# Reading the surface of UBC9 with a small helical binder

The surface our binder covers on the SUMO-conjugating enzyme UBC9 consists mainly of the enzyme's first helix and two nearby loops, with a short stretch of a later helix at one edge. It mixes charged side chains with a phenylalanine, prolines and serines.

The target sequence: MASAGFAEERLTEERKHVRRERPHGFFAKPVKKPDGSMDLFTWTAGVPGEAGTPWEGGVYKLNMYFPEDFPAKPPKCQFDPPLFHPNVYPSGTICLSILNAEKGWEPSHSVLQVLKGVQLLLNTPNLDDPAQREAYDLMRRDVAAYEARVREVAKANTPA

The starting design, a 63-residue minibinder: MSKEEEQEKDLKRHLKFIERFIKKDDPSKFKLIKKVLEFLKKKYPDNKIVRKLYKEIIKKISQ

Co-folded model of the target and the binder:
């Protein structure tokens, strides 16, 4: 009987953990393949804006792409569509230390810890490492206009 | 504080998962388990469970 790989079994455990423990407003689940089976290495996820911030009310959708040697290396996380944020590349890829194998990634990080880190990043951007000119330049030029634009983004990402 | 508690719970859960996986004794997975434990050993050098599991995987690889 063929056994699942280590990464596959770890991702199976992560799916169970998310289903049991997800905080209100978060979601994360593997995508379905065309044949109806799960693709454990590609997930869709949603991160709510934190209460009391301009991001409040929105749920920001992203894809998580897990490498074959997960959890030795982090997933690539990509907002879809790309999000207006100083630390999000034009592709939607999220620039965050816990998603960087050379910086803050640890094999023990859960999917939920990653998603909570993404939520925290929304209102605590790192201006020393900009990934997107539009959001970075606006925030630098006019914080009030930046926050007004963020509130528009939140409205555009409010669940139906 | 609750963030540190959650990280500690995640580490304990992950170490239990690794231990169960080592006990399955599937050599095709030992290289990845070793790589993960080397990272954890470097990050948590005083963690007795990490040290125990690392010694165990090294022993199994050497068989």
């Amino acid at each position: 009987m063929a056994s699942a790989g280590f990464a596959e079994e770890r991702l199976t455990e992560e799916r169970k953990h998310v289903r049991r423990e997800r905080p209100h407003g978060f979601f994360a689940k593997p995508v379905k393949k065309p044949d109806g089976s799960m693709d454990l290495f590609t997930w869709t996820a949603g991160v709510p804006g934190e209460a009391g911030t301009p991001w409040e009310g929105g749920v920001y959708k992203l894809n998580m792409y897990f490498p074959e040697d997960f959890p030795a290396k982090p997933p690539k996380c990509q907002f879809d569509p790309p999000l207006f944020h100083p630390n999000v590349y034009p592709s939607g890829t999220i620039c965050l230390s816990i998603l960087n194998a050379e910086k803050g990634w640890e094999p023990s990080h859960s999917v939920l810890q990653v998603l909570k880190g993404v939520q925290l990043l929304l209102n605590t951007p790192n201006l020393d490492d900009p990934a997107q000119r539009e959001a970075y330049d606006l925030m630098r030029r006019d914080v009030a206009a930046y926050e007004a634009r963020v509130r528009e983004v939140a409205k555009a990402n409010t669940p139906a | 504080m609750s963030k540190e508690e959650e990280q500690e719970k995640d580490l304990k859960r992950h170490l239990k998962f690794i231990e169960r996986f080592i006990k399955k004794d599937d050599p095709s997975k030992f290289k990845l388990i070793k790589k993960v434990l080397e990272f954890l050993k470097k990050k948590y050098p005083d963690n007795k469970i990490v040290r125990k599991l690392y010694k165990e995987i090294i022993k199994k690889i050497s068989q």

The binder's first helix lies across the target's Phe6, Arg10 and Ser108, while its second runs past the target's Asp69, Ala72 and Pro107. Each trial mutates the reference, meaning the best design so far, and is compared with it. However plausible they look, all structures and binding effects here are computed, not measured.

## 1. F21Y/K43R

If F21Y/K43R is made, would you expect a stronger or weaker binder? Neither: predicted binding is comparable, and the reference stays.

Phe21, in the binder's first helix, rests against the target's Phe6 and Glu9. Tyrosine keeps that arrangement, reaches the target's Gly5 and hydrogen-bonds to the Phe6 backbone. In the second helix, Arg43 inherits lysine's salt bridge to the target's Glu106. Meanwhile, binder Phe17 loses touch with target Glu13. The pair could be individually neutral or could cancel out.

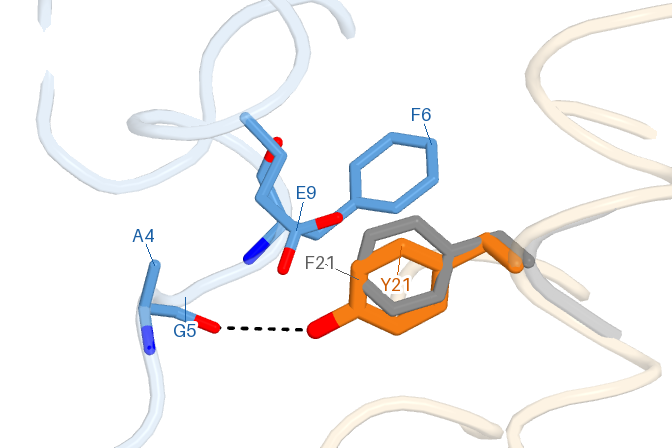
F21Y near the target's Gly5, Phe6 and Glu9, with the old side chain in gray, the new one in orange and target residues in blue. Each close-up shows one of several predicted models, with close polar atoms joined by dashes; the text counts only contacts that most of the models share.

## 2. K43R

Consider K43R alone. Does it raise, lower or preserve predicted binding? It raises it, and this design becomes the reference.

Both side chains lie against the target's Glu106 and form a salt bridge, so the contacts do not explain the gain. Arginine's broad guanidinium group may simply pair better with the carboxylate. The result also suggests that Tyr21 offsets this benefit in trial 1.

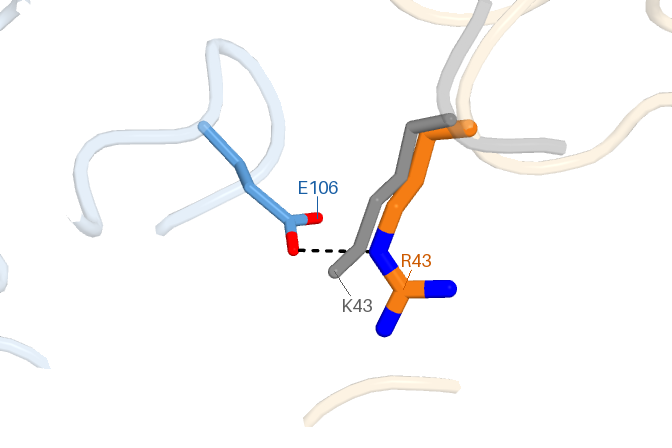
K43R beside the target's Glu106.

## 3. R43G

How does R43G alter the way the binder recognises the target? Predicted recognition worsens, so Arg43 stays.

Glycine has no side chain to offer the target's Glu106, and both the salt bridge and the packing disappear. The binder's Gln7 and Phe39 also let go of that glutamate. These losses probably account for the decline, perhaps compounded by glycine's tendency to loosen a helix.

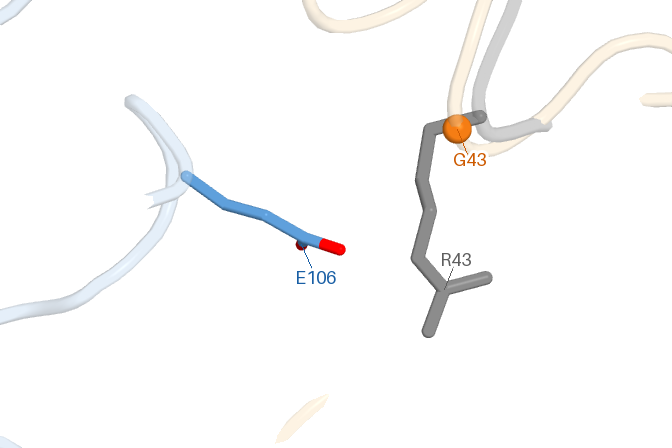
R43G beside the target's Glu106.

## 4. D10Q

Would D10Q make the binder stronger or weaker? Neither, according to the prediction, and the reference is unchanged.

Asp10, in the binder's first helix, hydrogen-bonds to the side chain and backbone of target Ser110. Glutamine merely leans against Ser110 and neighbouring Gln113. The binder's Gln7 gains hydrogen bonds to target Ser108 and Gln113, while its Glu6 loses a salt bridge to target Lys116. The exchanges appear to balance.

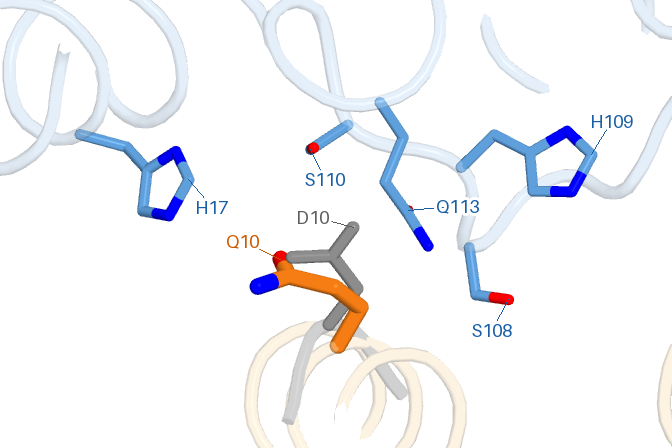
D10Q near the target's Ser108, Ser110 and Gln113.

## 5. F39Y

Take F39Y. Does predicted binding rise, fall or hold? It falls, and the mutation is dropped.

Phe39, in the binder's second helix, sits against the target's Glu106 and Pro107. Tyrosine does too, and its hydroxyl adds a hydrogen bond to the backbone of target Trp105. Elsewhere, though, binder Lys35 loses its salt bridge to target Asp69, and binder Asp10 its bond to the Ser110 backbone. Accommodating the hydroxyl may shift the binder at a net cost.

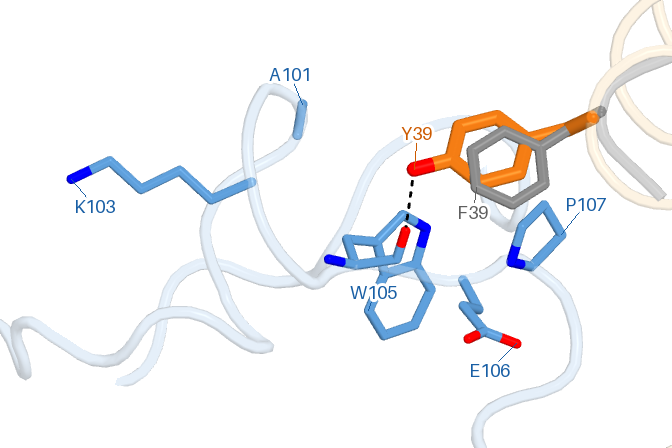
F39Y near the target's Trp105, Glu106 and Pro107.

## 6. F39M

What does F39M do to recognition of the target? Predicted recognition improves greatly, giving us a new reference.

Methionine keeps the contact with target Pro107 but trades Glu106 for Ala72. The binder's Leu40 now reaches Pro107 as well, although its Asp10 loses the bond to the Ser110 backbone. A flexible, nonpolar chain seems to fit between alanine and proline better than either rigid ring, perhaps letting the helix settle closer.

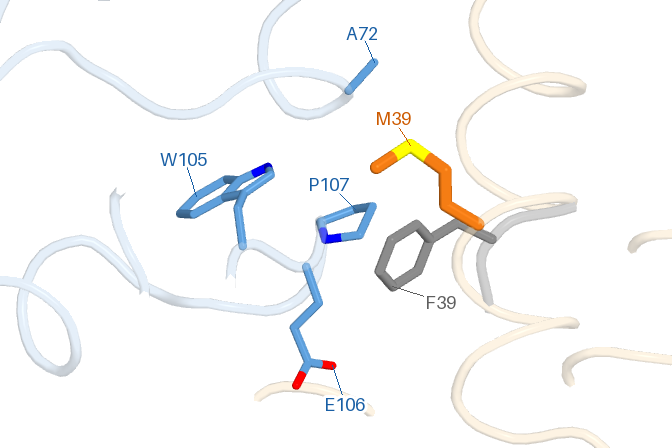
F39M among the target's Ala72, Glu106 and Pro107.

## 7. L11A

With L11A, would you expect a stronger or weaker binder? The prediction is far weaker, so Leu11 stays.

This first-helix leucine nestles against the target's Ser108, which alanine hardly reaches. The binder's Tyr44 also loses its hydrogen bond to target Glu106. The penalty is large for so modest a contact, suggesting that leucine's bulk also supports the surrounding interface.

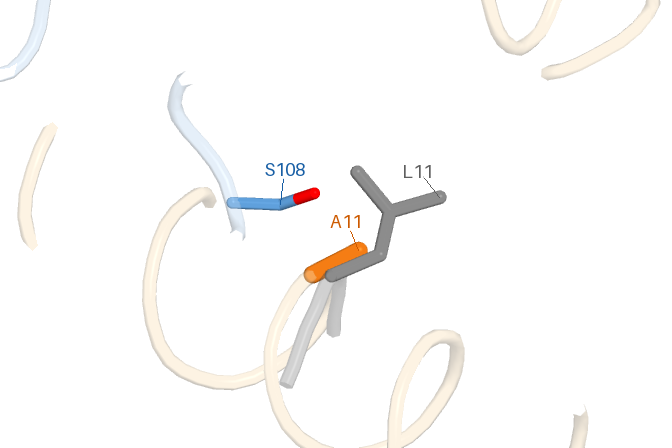
L11A beside the target's Ser108.

## 8. L40Y

Consider L40Y. Does it raise, lower or preserve predicted binding? It lowers it, and the reference stands.

The binder's Leu40 touches target Pro107 from the second helix. Tyrosine keeps that contact and extends to Ser108, so the contacts alone do not explain the decline. One possibility is that the larger, polar-tipped ring crowds a space that leucine fills comfortably.

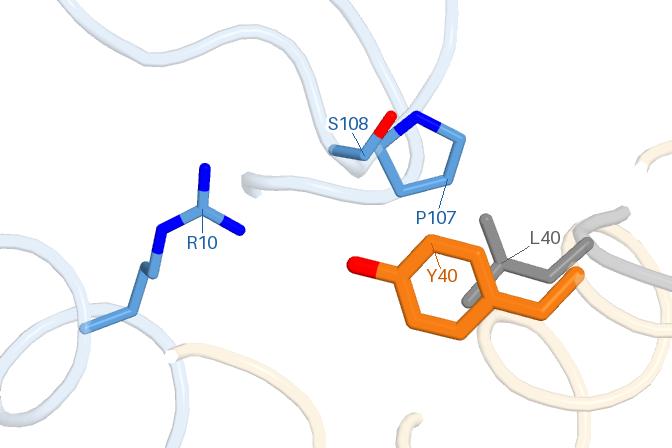
L40Y near the target's Arg10, Pro107 and Ser108.

## 9. H14R

How does H14R affect recognition? It worsens in the prediction, and the mutation is set aside.

His14, in the binder's first helix, hydrogen-bonds to target Arg10 and lies against Pro107 and Ser108. Arginine gains a salt bridge to target Glu14 and a bond to the Ser108 backbone, but leaves Pro107 and brings positive charge close to Arg10. The binder's Asp10, Leu11 and Arg13 all lose contacts. Repulsion and disturbed neighbours probably outweigh the new bonds.

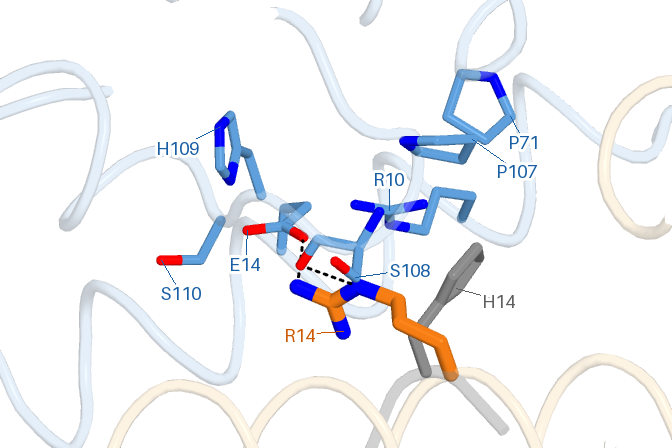
H14R near the target's Arg10, Glu14, Pro107 and Ser108.

## 10. H14L

Does H14L give a stronger or weaker binder? Stronger, by prediction, and it becomes the reference.

Leucine gives up histidine's hydrogen bond to target Arg10 while staying snug against Arg10, Pro107 and Ser108. Despite its polar neighbours, this site seems to reward nonpolar filling. The proline ring and the hydrocarbon stem of arginine can both offer leucine a suitable surface.

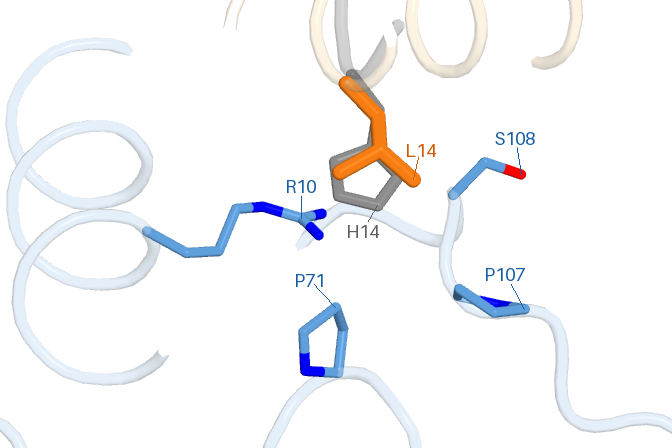
H14L among the target's Arg10, Pro107 and Ser108.

## 11. K35R

Take K35R. Does it raise, lower or preserve predicted binding? It preserves it, leaving the reference as it is.

In the binder's second helix, Lys35 forms a salt bridge with target Asp69, touches Ala72 and sits near the positively charged Lys73. Arginine reproduces all of this, attraction and possible repulsion alike. The lysine-to-arginine swap that helps at position 43 brings no evident benefit here.

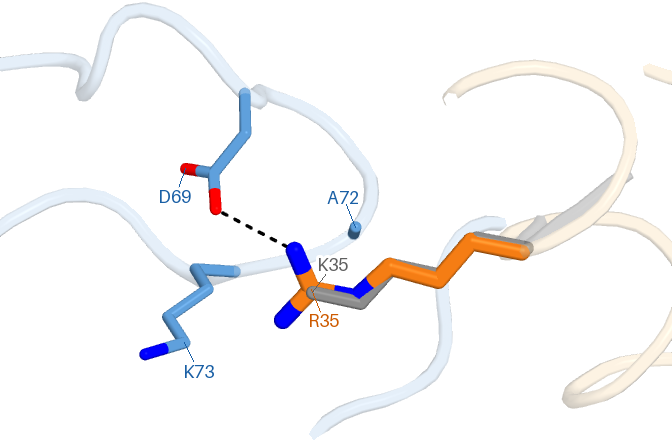
K35R near the target's Asp69, Ala72 and Lys73.

## 12. I49E

How does I49E alter recognition of the target? Predicted recognition is unchanged, and the reference keeps its isoleucine.

Position 49 lies in the binder's third helix, where neither isoleucine nor glutamate makes lasting contact with the target. That probably explains why such a sharp change in chemistry passes unnoticed.

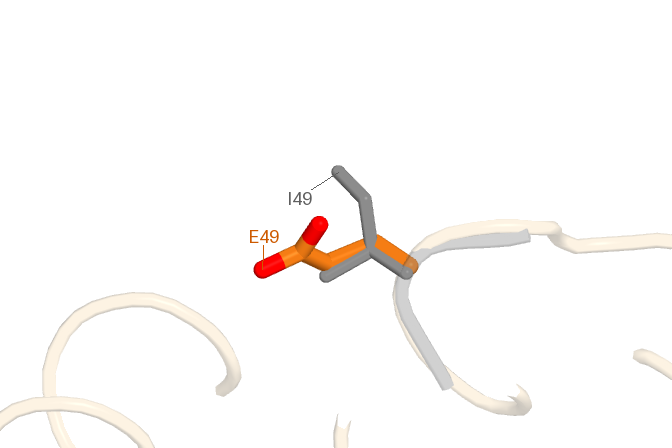
I49E, with no target residue close enough to be drawn.

## 13. M39F

If M39F restores the original phenylalanine, is the binder stronger or weaker? Weaker in the prediction, so Met39 stays.

The ring returns to target Glu106 and abandons Ala72, while retaining Pro107. The binder's Leu40 loses Pro107, and its Leu14 loses target Arg10. This largely mirrors trial 6 and supports the idea that methionine lets its neighbours seat properly.

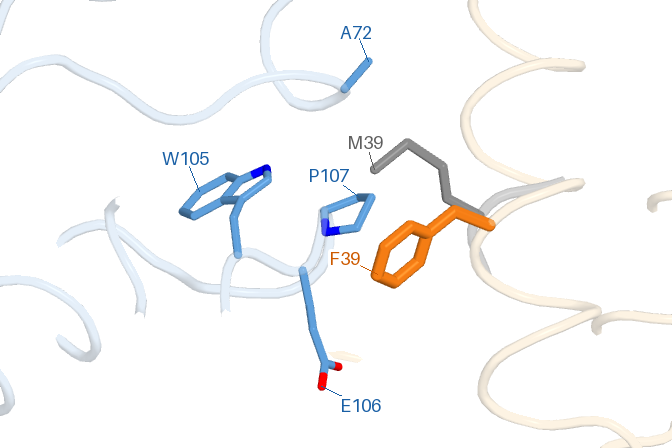
M39F among the target's Ala72, Glu106 and Pro107.

## 14. F17L/K35R

Consider F17L/K35R. Does the pair raise, lower or preserve predicted binding? It raises it, and both mutations enter the reference.

Leu17, in the binder's first helix, covers the target's Phe6, Glu9 and Arg10 just as phenylalanine does, and Arg35 repeats lysine's contacts. Around them, binder Leu14 reaches target Phe6, Phe21 reaches Gly5, and Tyr44 settles against Glu106. Salt bridges from the binder's Arg20, Lys24 and Arg43 are lost.

Because K35R alone is neutral against the same reference, F17L is the likelier cause, though the two could cooperate. The smaller side chain may allow closer packing around the target's Phe6.

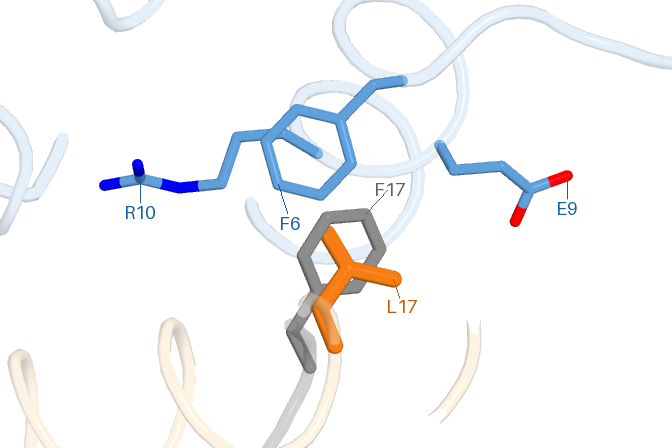
F17L near the target's Phe6, Glu9 and Arg10.

## 15. L14K

What happens to recognition with L14K? It is predicted to worsen, and Leu14 is retained.

Lysine hydrogen-bonds to the backbone of target Ser108, but loses leucine's contacts with Phe6 and Pro107 and places a positive charge near Arg10. The binder's Glu6, Asp10 and Leu11 lose contacts too, although its Arg43 regains the salt bridge to target Glu106. As with arginine in trial 9, a cation seems poorly suited to this spot.

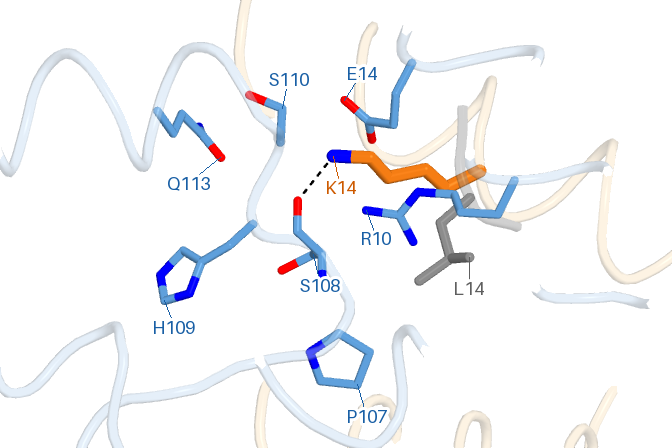
L14K near the target's Arg10, Pro107 and Ser108.

## 16. N47D

Would you call the N47D variant a stronger or weaker binder? Neither: predicted binding is much the same, and the reference holds.

Position 47 sits in a binder loop, and neither residue engages the target consistently. Nearby, binder Arg43 recovers its salt bridge to target Glu106, while Tyr44 loses its packing there and its hydrogen bond to Ser108. These shifts apparently amount to little.

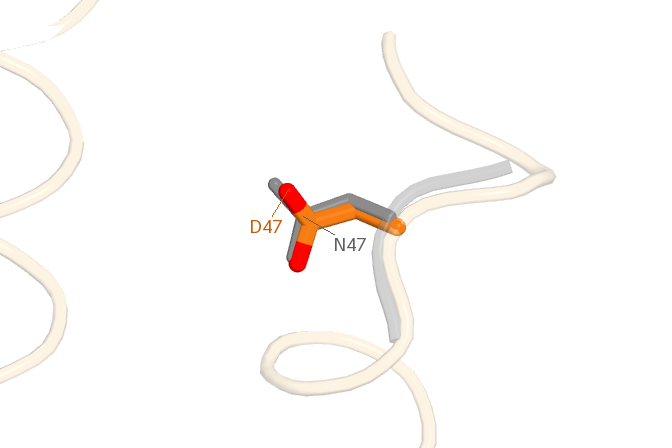
N47D, with no target residue near enough to be shown.

## 17. D10Q

Consider D10Q on the present reference. Does predicted binding rise, fall or hold? It holds, and Asp10 stays.

Glutamine again replaces hydrogen bonding to target Ser110 with simple contact, and binder Glu6 again loses target Lys116. The binder's Arg20 and Arg43 recover salt bridges, while its Tyr44 loses the bond to target Ser108. This edge of the interface appears to accept either polar side chain.

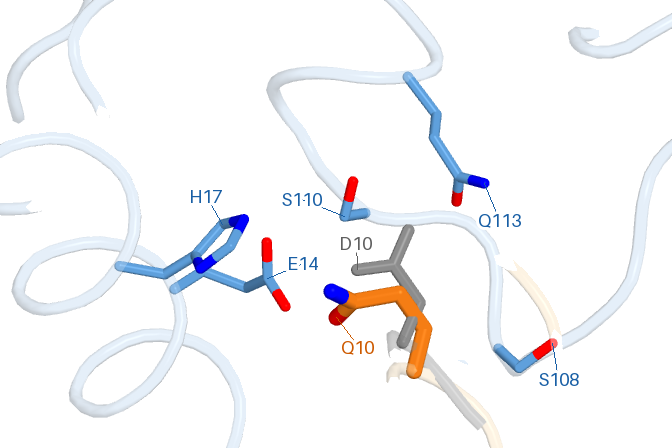
D10Q near the target's Ser108, Ser110 and Gln113.

## What UBC9 wants from a binder

The best design overall is the one from trial 14, carrying H14L/F17L/K35R/F39M/K43R. Its predicted binding is far better than the starting design's, and its interface is modelled with confidence.

The final sequence: MSKEEEQEKDLKRLLKLIERFIKKDDPSKFKLIKRVLEMLKKRYPDNKIVRKLYKEIIKKISQ

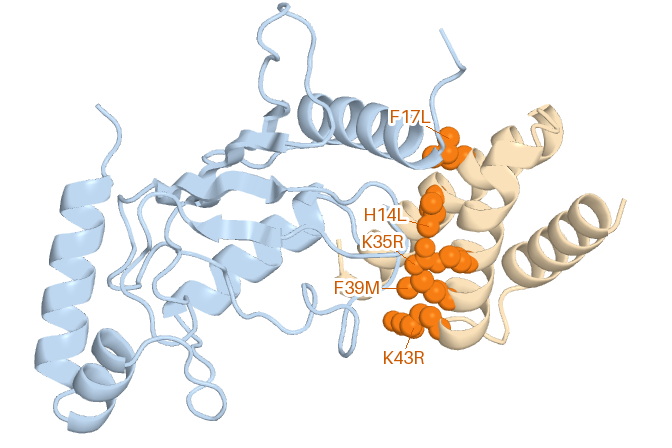
The final complex, with the target in pale blue, the binder in pale orange and side chains that differ from the start as orange spheres.

The predictions favor close nonpolar packing around the target's Phe6 and its Ala72–Pro107 patch. On the binder's first helix, that means leucine at 11 against Ser108, leucine at 14 between Arg10 and Pro107, and probably leucine at 17 beside Phe6. On the second helix, they favor flexible methionine at 39 and leucine at 40.

At the rim, arginine is preferred at binder position 43, facing the target's Glu106, even though its salt bridge comes and goes. Lysine and arginine serve equally at 35, opposite the target's Asp69. Binder positions 10, 47 and 49 tolerate the substitutions tried.

The predictions argue against positive charge at binder position 14, aromatic rings at 39, tyrosine at 40, and trimming the side chains at 11 or 43. Added hydrogen bonds repeatedly fail to improve predicted binding when neighbouring contacts are lost, so on this surface a good fit appears to come first.